Student: The target is the energy transducer TonB from Sphingobium: ARVRSWLYAHKIYPRRARMRHEEGVVKVRFVIDRAGMLIEGRVISSSGCASLDEEAAAMLHRASPYPKAPSDISGDRIEFTAPVEFVLPV
The starting minibinder is: GKKTYKAKDNVVFEVVDEDGKYVVVKGTAEFEADEDEISKRSNTALEEAIAILKEVDDDDDAPLEISWRLDAKRDKNGKLKATLKFTLKKKKQ

A model of the two together, with the target as the first chain:
């Protein structure tokens, strides 16, 4: 929850997509280490719009470093899957 | 033909045409920085890769496959030495 909320706070609606009223959901998979550094990622489900797919990848990078993993989560690498929604008002 | 692009800042790009169906941009970057700078450097490399892809194919109505991996190792002084590898793949129209 903290990691996903942190990620979503770094979302930017791409100007090109906003001007064209492109909306959609990009599903991403990413891995962070225990220090919160982004070490892997991939767009696993495209929105069909390259600009939205690009932003989803860019926001993953922009959000690094992420909040550190809680002590009750084991392992050196923590994997997340998250939908990134792009919806315009009206 | 295949094309290769090289950008400054120790980022090497390779552009490949796969069977006339896909444009693929692959990149490798190596840098030494603290954690905050690694994030900035990684984002800059991704932005450049996207720009290269758009020079070849600027169709926004196609899905874009993006993946990356960052291998980072911390030295005894706390500095990170990192290798970033990424792939952008897009269907040609």
């Amino acid at each position: 929850a903290r990691v996903r909320s942190w990620l979503y706070a770094h979302k930017i609606y791409p100007r090109r997509a906003r001007m064209r009223h492109e909306e959609g959901v990009v599903k991403v998979r990413f891995v962070i280490d225990r220090a919160g550094m982004l070490i892997e990622g991939r767009v696993i489900s495209s929105s069909g719009c390259a600009s939205l797919d690009e932003e989803a990848a860019a926001m993953l990078h922009r959000a690094s470093p992420y909040p550190k993993a809680p002590s009750d989560i084991s392992g050196d690498r923590i994997e997340f899957t998250a939908p990134v929604e792009f919806v315009l008002p009206v | 033909g295949k094309k290769t692009y090289k950008a400054k800042d120790n980022v090497v790009f390779e552009v490949v045409d796969e069977d006339g169906k896909y444009v693929v941009v692959k990149g490798t970057a190596e840098f030494e920085a603290d954690e905050d700078e690694i994030s900035k450097r990684s984002n800059t490399a991704l932005e450049e890769a996207i720009a290269i892809l758009k020079e070849v194919d600027d169709d926004d109505d196609a899905p874009l496959e993006i993946s990356w991996r960052l291998d980072a190792k911390r030295d005894k002084n706390g500095k990170l030495k990192a290798t970033l590898k990424f792939t952008l793949k897009k269907k040609k129209q």

Tutor: Every structure and binding outcome here is computed rather than measured.

Student: Binder D59 grazes target A50, while W68 lies against target L38, E40, G41, A57, L60 and H61. How does D59->S + W68->F change affinity?

Tutor: It probably raises it greatly, and this variant becomes the baseline. F68 keeps those contacts except A57, and binder S42, A62 and P63 gain contacts with target H61, G48 and S46, respectively. The smaller ring may seat better, though neither mutation is isolated.

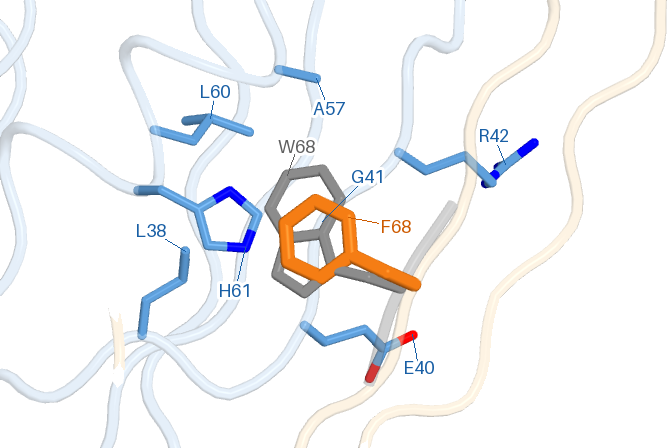
W68->F near target L38, A57, L60 and H61, with the old side chain gray, the new orange and target residues blue. Throughout, dashed lines are the polar contacts of just the one model drawn; some don't hold up in repeat predictions, and the text doesn't count them.

Student: Binder V16 has no steady contact, L64 touches target A50 and D53, and F68 sits by target L60. If V16->E + L64->V + F68->W were the only difference from the baseline, would binding remain the same?

Tutor: No, it is predicted to decrease. V64 keeps its partners and W68 adds target R42, but binder S42 and P63 lose their new contacts. The larger ring may shift the fit.

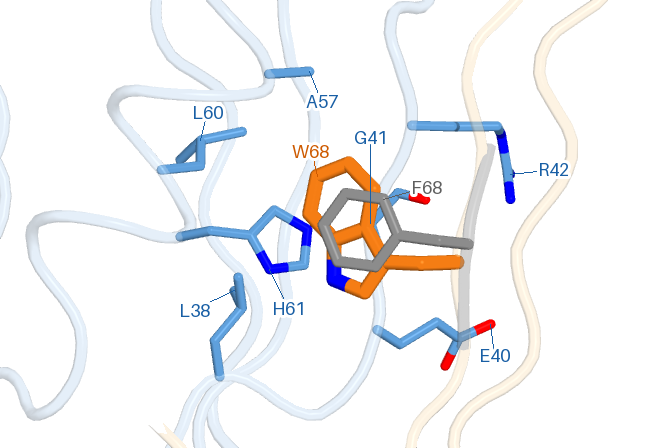
F68->W among target L38, R42, L60 and H61.

Student: Binder D61 brushes target G48, L64 rests on target A50, and D71 skims target R77. True or false: with D61->M + L64->V + D71->Y, the binder no longer binds as well as the baseline.

Tutor: True, predicted binding is far weaker. M61 makes only glancing contact, Y71 has no steady partner, and the binder loop loses its hold on target G48 and S46. Branched valine may distort that loop, but the mutations cannot be separated.

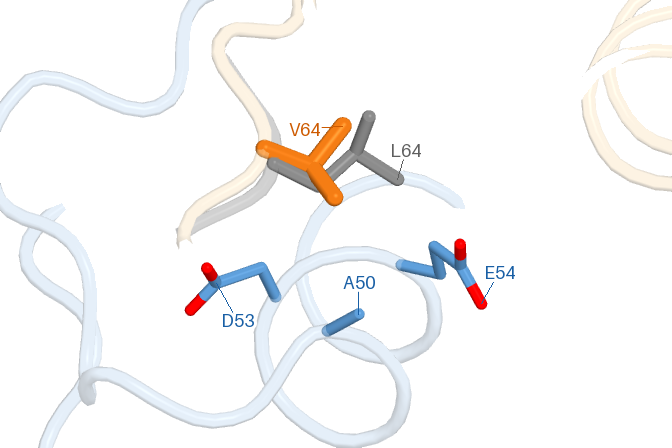
L64->V beside target A50, D53 and E54.

Student: Binder S39 hydrogen-bonds to target S64, and P63 leans on target S46. True or false: the S39->E + P63->G variant binds less tightly than the baseline.

Tutor: True, much less tightly in the prediction, with no reliable bound arrangement. Glycine may loosen the loop, or the long, charged glutamate may fit poorly.

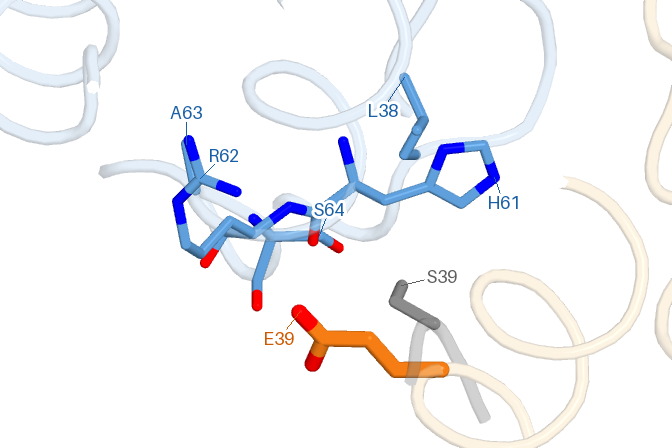
S39->E, laid onto the earlier design's pose, near target H61 and S64.

Student: Binder E35 grazes target M37, S42 hydrogen-bonds to target H61, and N43 touches that histidine too. Does the E35->P + S42->M + N43->L variant bind more tightly than the baseline?

Tutor: Yes, it is predicted to, and it becomes the baseline. P35 still only grazes, but M42 and L43 both cover target H61, with L43 also reaching target A58. Nonpolar side chains plausibly suit this face of the target helix, although no single mutation can take the credit.

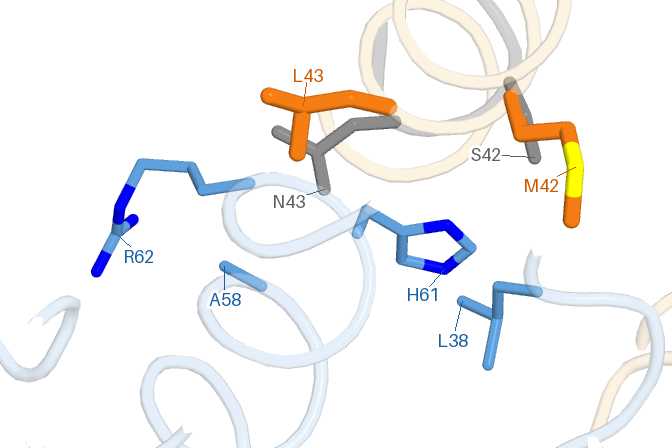
S42->M + N43->L near target L38, A58 and H61.

Student: Binder F68 nestles among target L38, L60 and H61, and R69 forms a salt bridge with target E40. How does F68->M + R69->L change affinity?

Tutor: It probably lowers it sharply. The binder cannot be placed with confidence, so blaming the lost ring or the lost charge pair is only an inference.

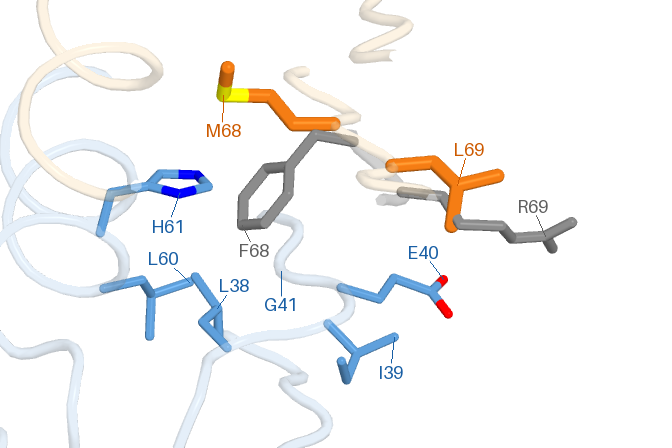
F68->M + R69->L near target L38, E40, L60 and H61.

Student: Binder I50 touches target E54, while D60 pairs with target R16 and hydrogen-bonds to target A50 and S51. With only I50->A + D60->T changed, would binding remain the same?

Tutor: No, it is expected to fall steeply, and no dependable complex emerges. Threonine lacks the charge to pair with arginine, and alanine offers less packing surface. Either could matter.

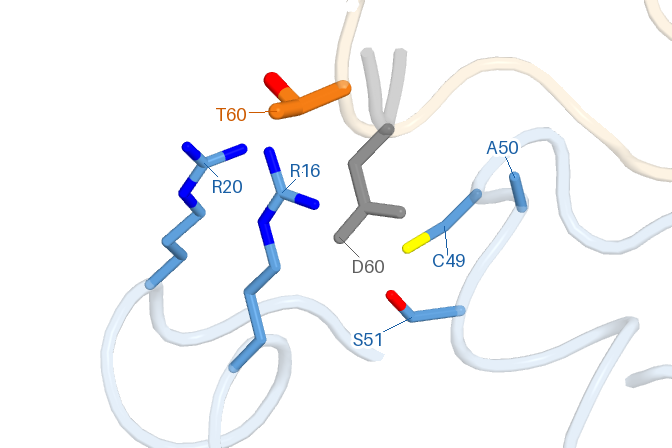
D60->T, laid onto the earlier design's pose, near target R16, A50 and S51.

Student: Binder L46 touches target A57 and A58, F68 sits by target L60, and R69 pairs with target E40. True or false: with L46->F + F68->W + R69->E, binding falls below the baseline.

Tutor: True, modelled binding is far poorer, and the placement is uncertain. The larger side chains may crowd the target helix, while E69 could repel target E40.

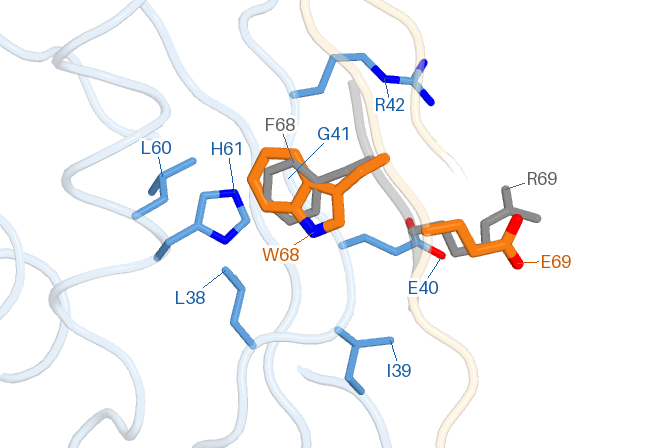
F68->W + R69->E near target E40, R42, L60 and H61.

Student: Binder S59 skims target R16 and A50, while D60 engages both, along with target C49 and S51. True or false: the S59->A + D60->E variant binds less tightly than the baseline.

Tutor: True, the predicted loss is large. E60 keeps the salt bridge and hydrogen bonds, but packs against target R20 in place of C49 and S51, and binder P63 leaves target S46. This suggests that the site is sensitive to side-chain length, though A59 may contribute.

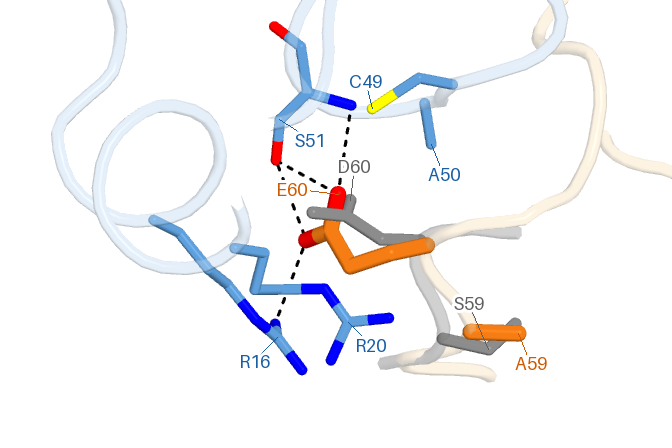
S59->A + D60->E near target R16, R20, C49 and S51.

Student: Binder S39 now only brushes target H61 and S64. Binder L70 touches target M37 and I39, and L80 also meets that methionine. Does S39->G + L70->E + L80->N bind more tightly than the baseline?

Tutor: No, computed binding is weaker. E70 keeps its backbone bond to target I39, but neither polar replacement covers target M37, which probably prefers nonpolar neighbours. Glycine may also destabilize the binder helix.

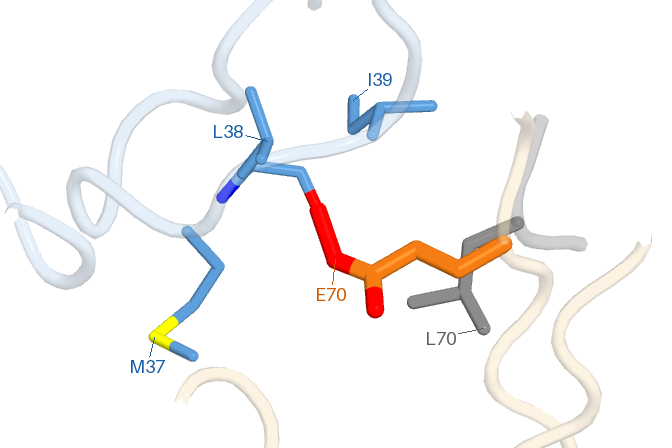
L70->E beside target M37, L38 and I39.

Student: Binder S39 lightly touches target S64, and M42 rests on target H61. How does S39->P + M42->Q change affinity?

Tutor: It probably leaves it about unchanged, so the baseline stays. P39 settles against target S64, while Q42 trades histidine packing for a hydrogen bond to the backbone of target L38. Gains and losses may cancel.

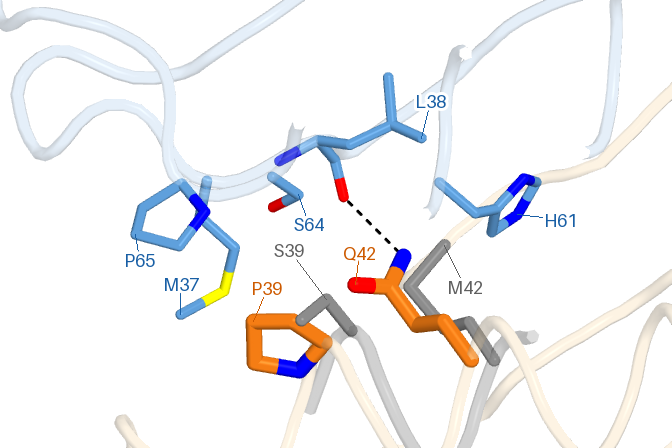
S39->P + M42->Q near target L38, H61 and S64.

Student: Binder S39 still grazes target S64, and L84 has no steady partner. If S39->P + L84->Y were the only difference, would binding remain the same?

Tutor: No, it is predicted to increase, making this the baseline. P39 meets target S64, Y84 hydrogen-bonds to target H61, and binder M42 gains target L38. Tyrosine's reach and hydroxyl may explain the gain, but the previous proline variant also changed M42, so the credit is uncertain.

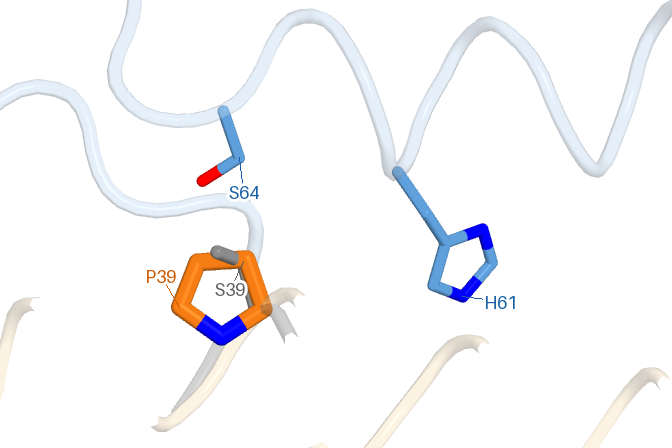
S39->P beside target H61 and S64.

Student: Binder I38 touches target M37, and the A62 backbone hydrogen-bonds to target G48 and A50. True or false: with I38->V + A62->P, the binder no longer binds as well.

Tutor: True, it is expected to bind less well. V38 keeps its contact, but P62 loses those backbone bonds, and binder P63 leaves target S46. Proline has no amide hydrogen to donate and restricts the backbone, a likely cause.

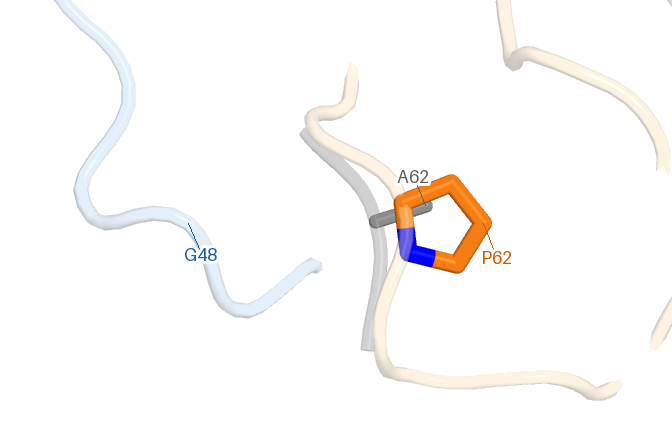
A62->P beside target G48.

Student: Binder I38 rests on target M37, while T44 makes no lasting contact. True or false: the I38->V + T44->K variant binds less tightly than the baseline.

Tutor: False; predicted binding is roughly equal, and the baseline stays. V38 still reaches target M37, and K44 finds no partner. That points to P62 as the problem in the previous variant.

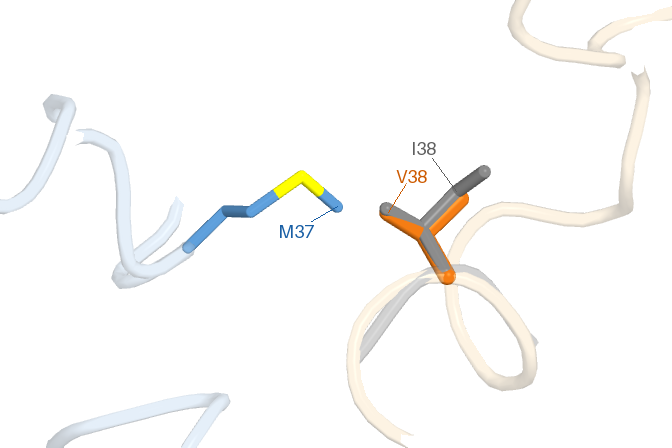
I38->V beside target M37.

Student: Binder E30 has no steady contact, and K54 pairs with target E54 while lying near the positive target R16. Does E30->K + K54->R bind more tightly than the baseline?

Tutor: No, modelled binding is essentially unchanged, and neither mutation is kept. R54 adds a hydrogen bond to target S51, while binder A62 loses its bond to target G48. Arginine preserves both the attraction and the repulsion, which may explain the tie.

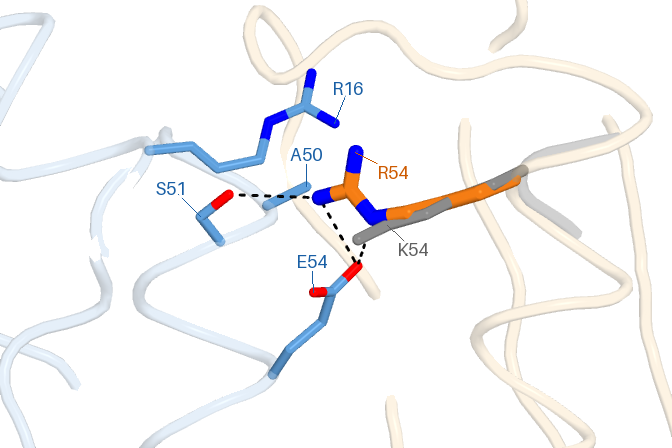
K54->R near target R16, S51 and E54.

Student: Binder A49 has no steady partner, I50 touches target E54, and A62 bonds to target G48 and A50. How does A49->G + I50->L + A62->P change affinity?

Tutor: It probably lowers it. L50 keeps its contact, but P62 again loses the backbone bonds, and the binder loop packs less against target S46 and S51. Proline is the likeliest cause, though glycine could weaken the helix.

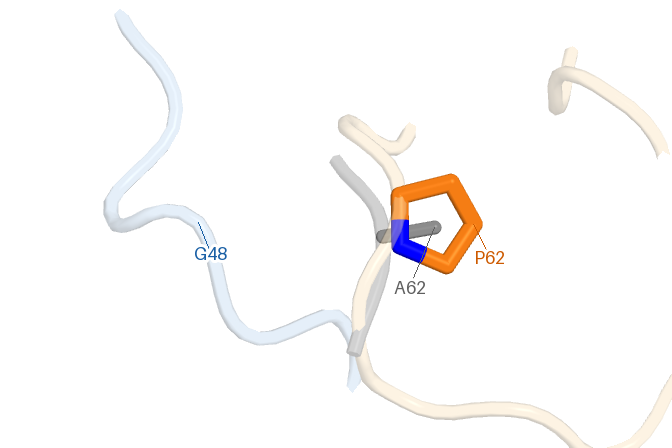
A62->P next to target G48.

Student: Starting from those same contacts at binder I50 and A62, would binding remain the same with only I50->L + A62->P?

Tutor: No, it is again predicted to decrease, so the loss does not require glycine. P62 presses against target G48 without restoring the hydrogen bonds. Every P62 variant fares worse, although a cost from L50 remains possible.

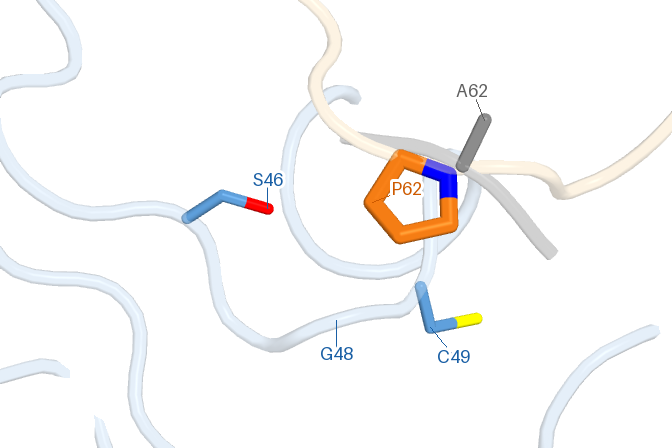
A62->P near target S46, G48 and C49.

Student: Binder L43 covers target A58 and H61, while L64 contacts target A50, D53 and E54. True or false: with L43->F + L64->I, the binder no longer binds as well.

Tutor: True, computed binding is weaker. Both positions keep their partners and F43 adds target R62, but binder D60 loses its salt bridge to target R16, and P63 slips off target S46. As with valine, branching near the backbone at position 64 may disturb the loop, though the new ring could also shift the binder.

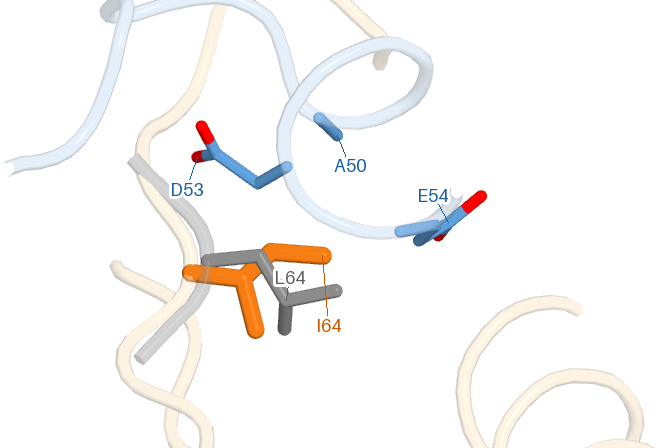
L64->I beside target A50, D53 and E54.

Student: Binder M42 lies against target L38 and H61, and I66 against target V43, D53 and A57. True or false: the M42->S + I66->V variant binds less tightly than the baseline.

Tutor: False; predicted binding is about equal, so the baseline stays. S42 only grazes target H61, and V66 loses target D53 but keeps its backbone bond to target V43. Binder Y84 now packs against the histidine, perhaps compensating.

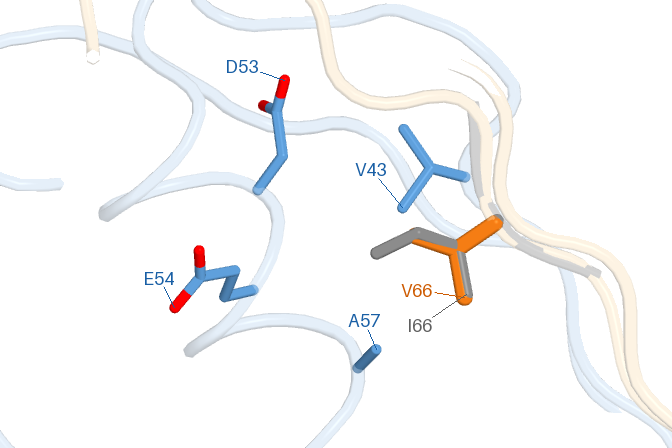
I66->V near target V43, D53 and A57.

Student: Which design is best overall?

Tutor: The one carrying E35->P + S39->P + S42->M + N43->L + D59->S + W68->F + L84->Y. It has a confidently modelled interface and is predicted to bind far better than the start: GKKTYKAKDNVVFEVVDEDGKYVVVKGTAEFEADPDEIPKRMLTALEEAIAILKEVDDSDDAPLEISFRLDAKRDKNGKLKATYKFTLKKKKQ

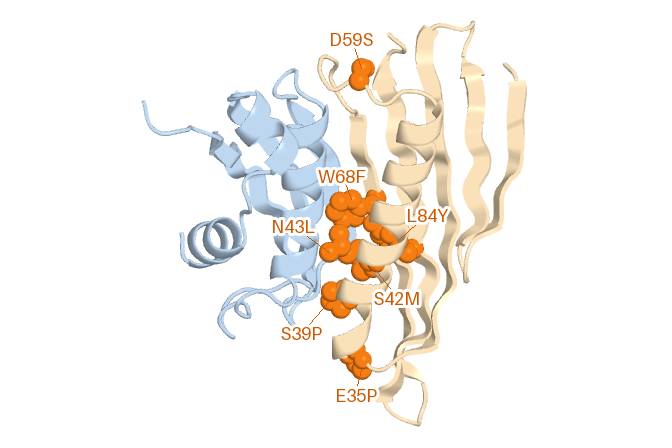
The final complex, with the target pale blue, the binder pale orange and side chains that differ from the start as orange spheres.

Student: What does this target want from a binder?

Tutor: The predictions favor a binder strand whose residues 66, 68 and 70 pair with the backbone of target V43, G41 and I39. They favor isoleucine or valine at 66, phenylalanine at 68, arginine at 69 beside target E40, and leucines at 70 and 80 over target M37.

Around target H61, they favor binder L43 and a hydrogen-bonding Y84, with P39 against target S64. Binder position 42 is more forgiving. Further along the binder helix, L46 and I50 supply nonpolar packing, and either lysine or arginine at 54 pairs with target E54.

In the binder loop, they favor the short acidic D60 at target R16 and S51, an A62 free to make backbone bonds, then P63 and L64.

Since the mutations come in groups, the warnings are inferences. The predictions disfavor replacing binder D60, proline at 62, glycine at 63, valine or isoleucine at 64, tryptophan or methionine at 68, losing the positive charge at 69, and polar side chains at 70 and 80.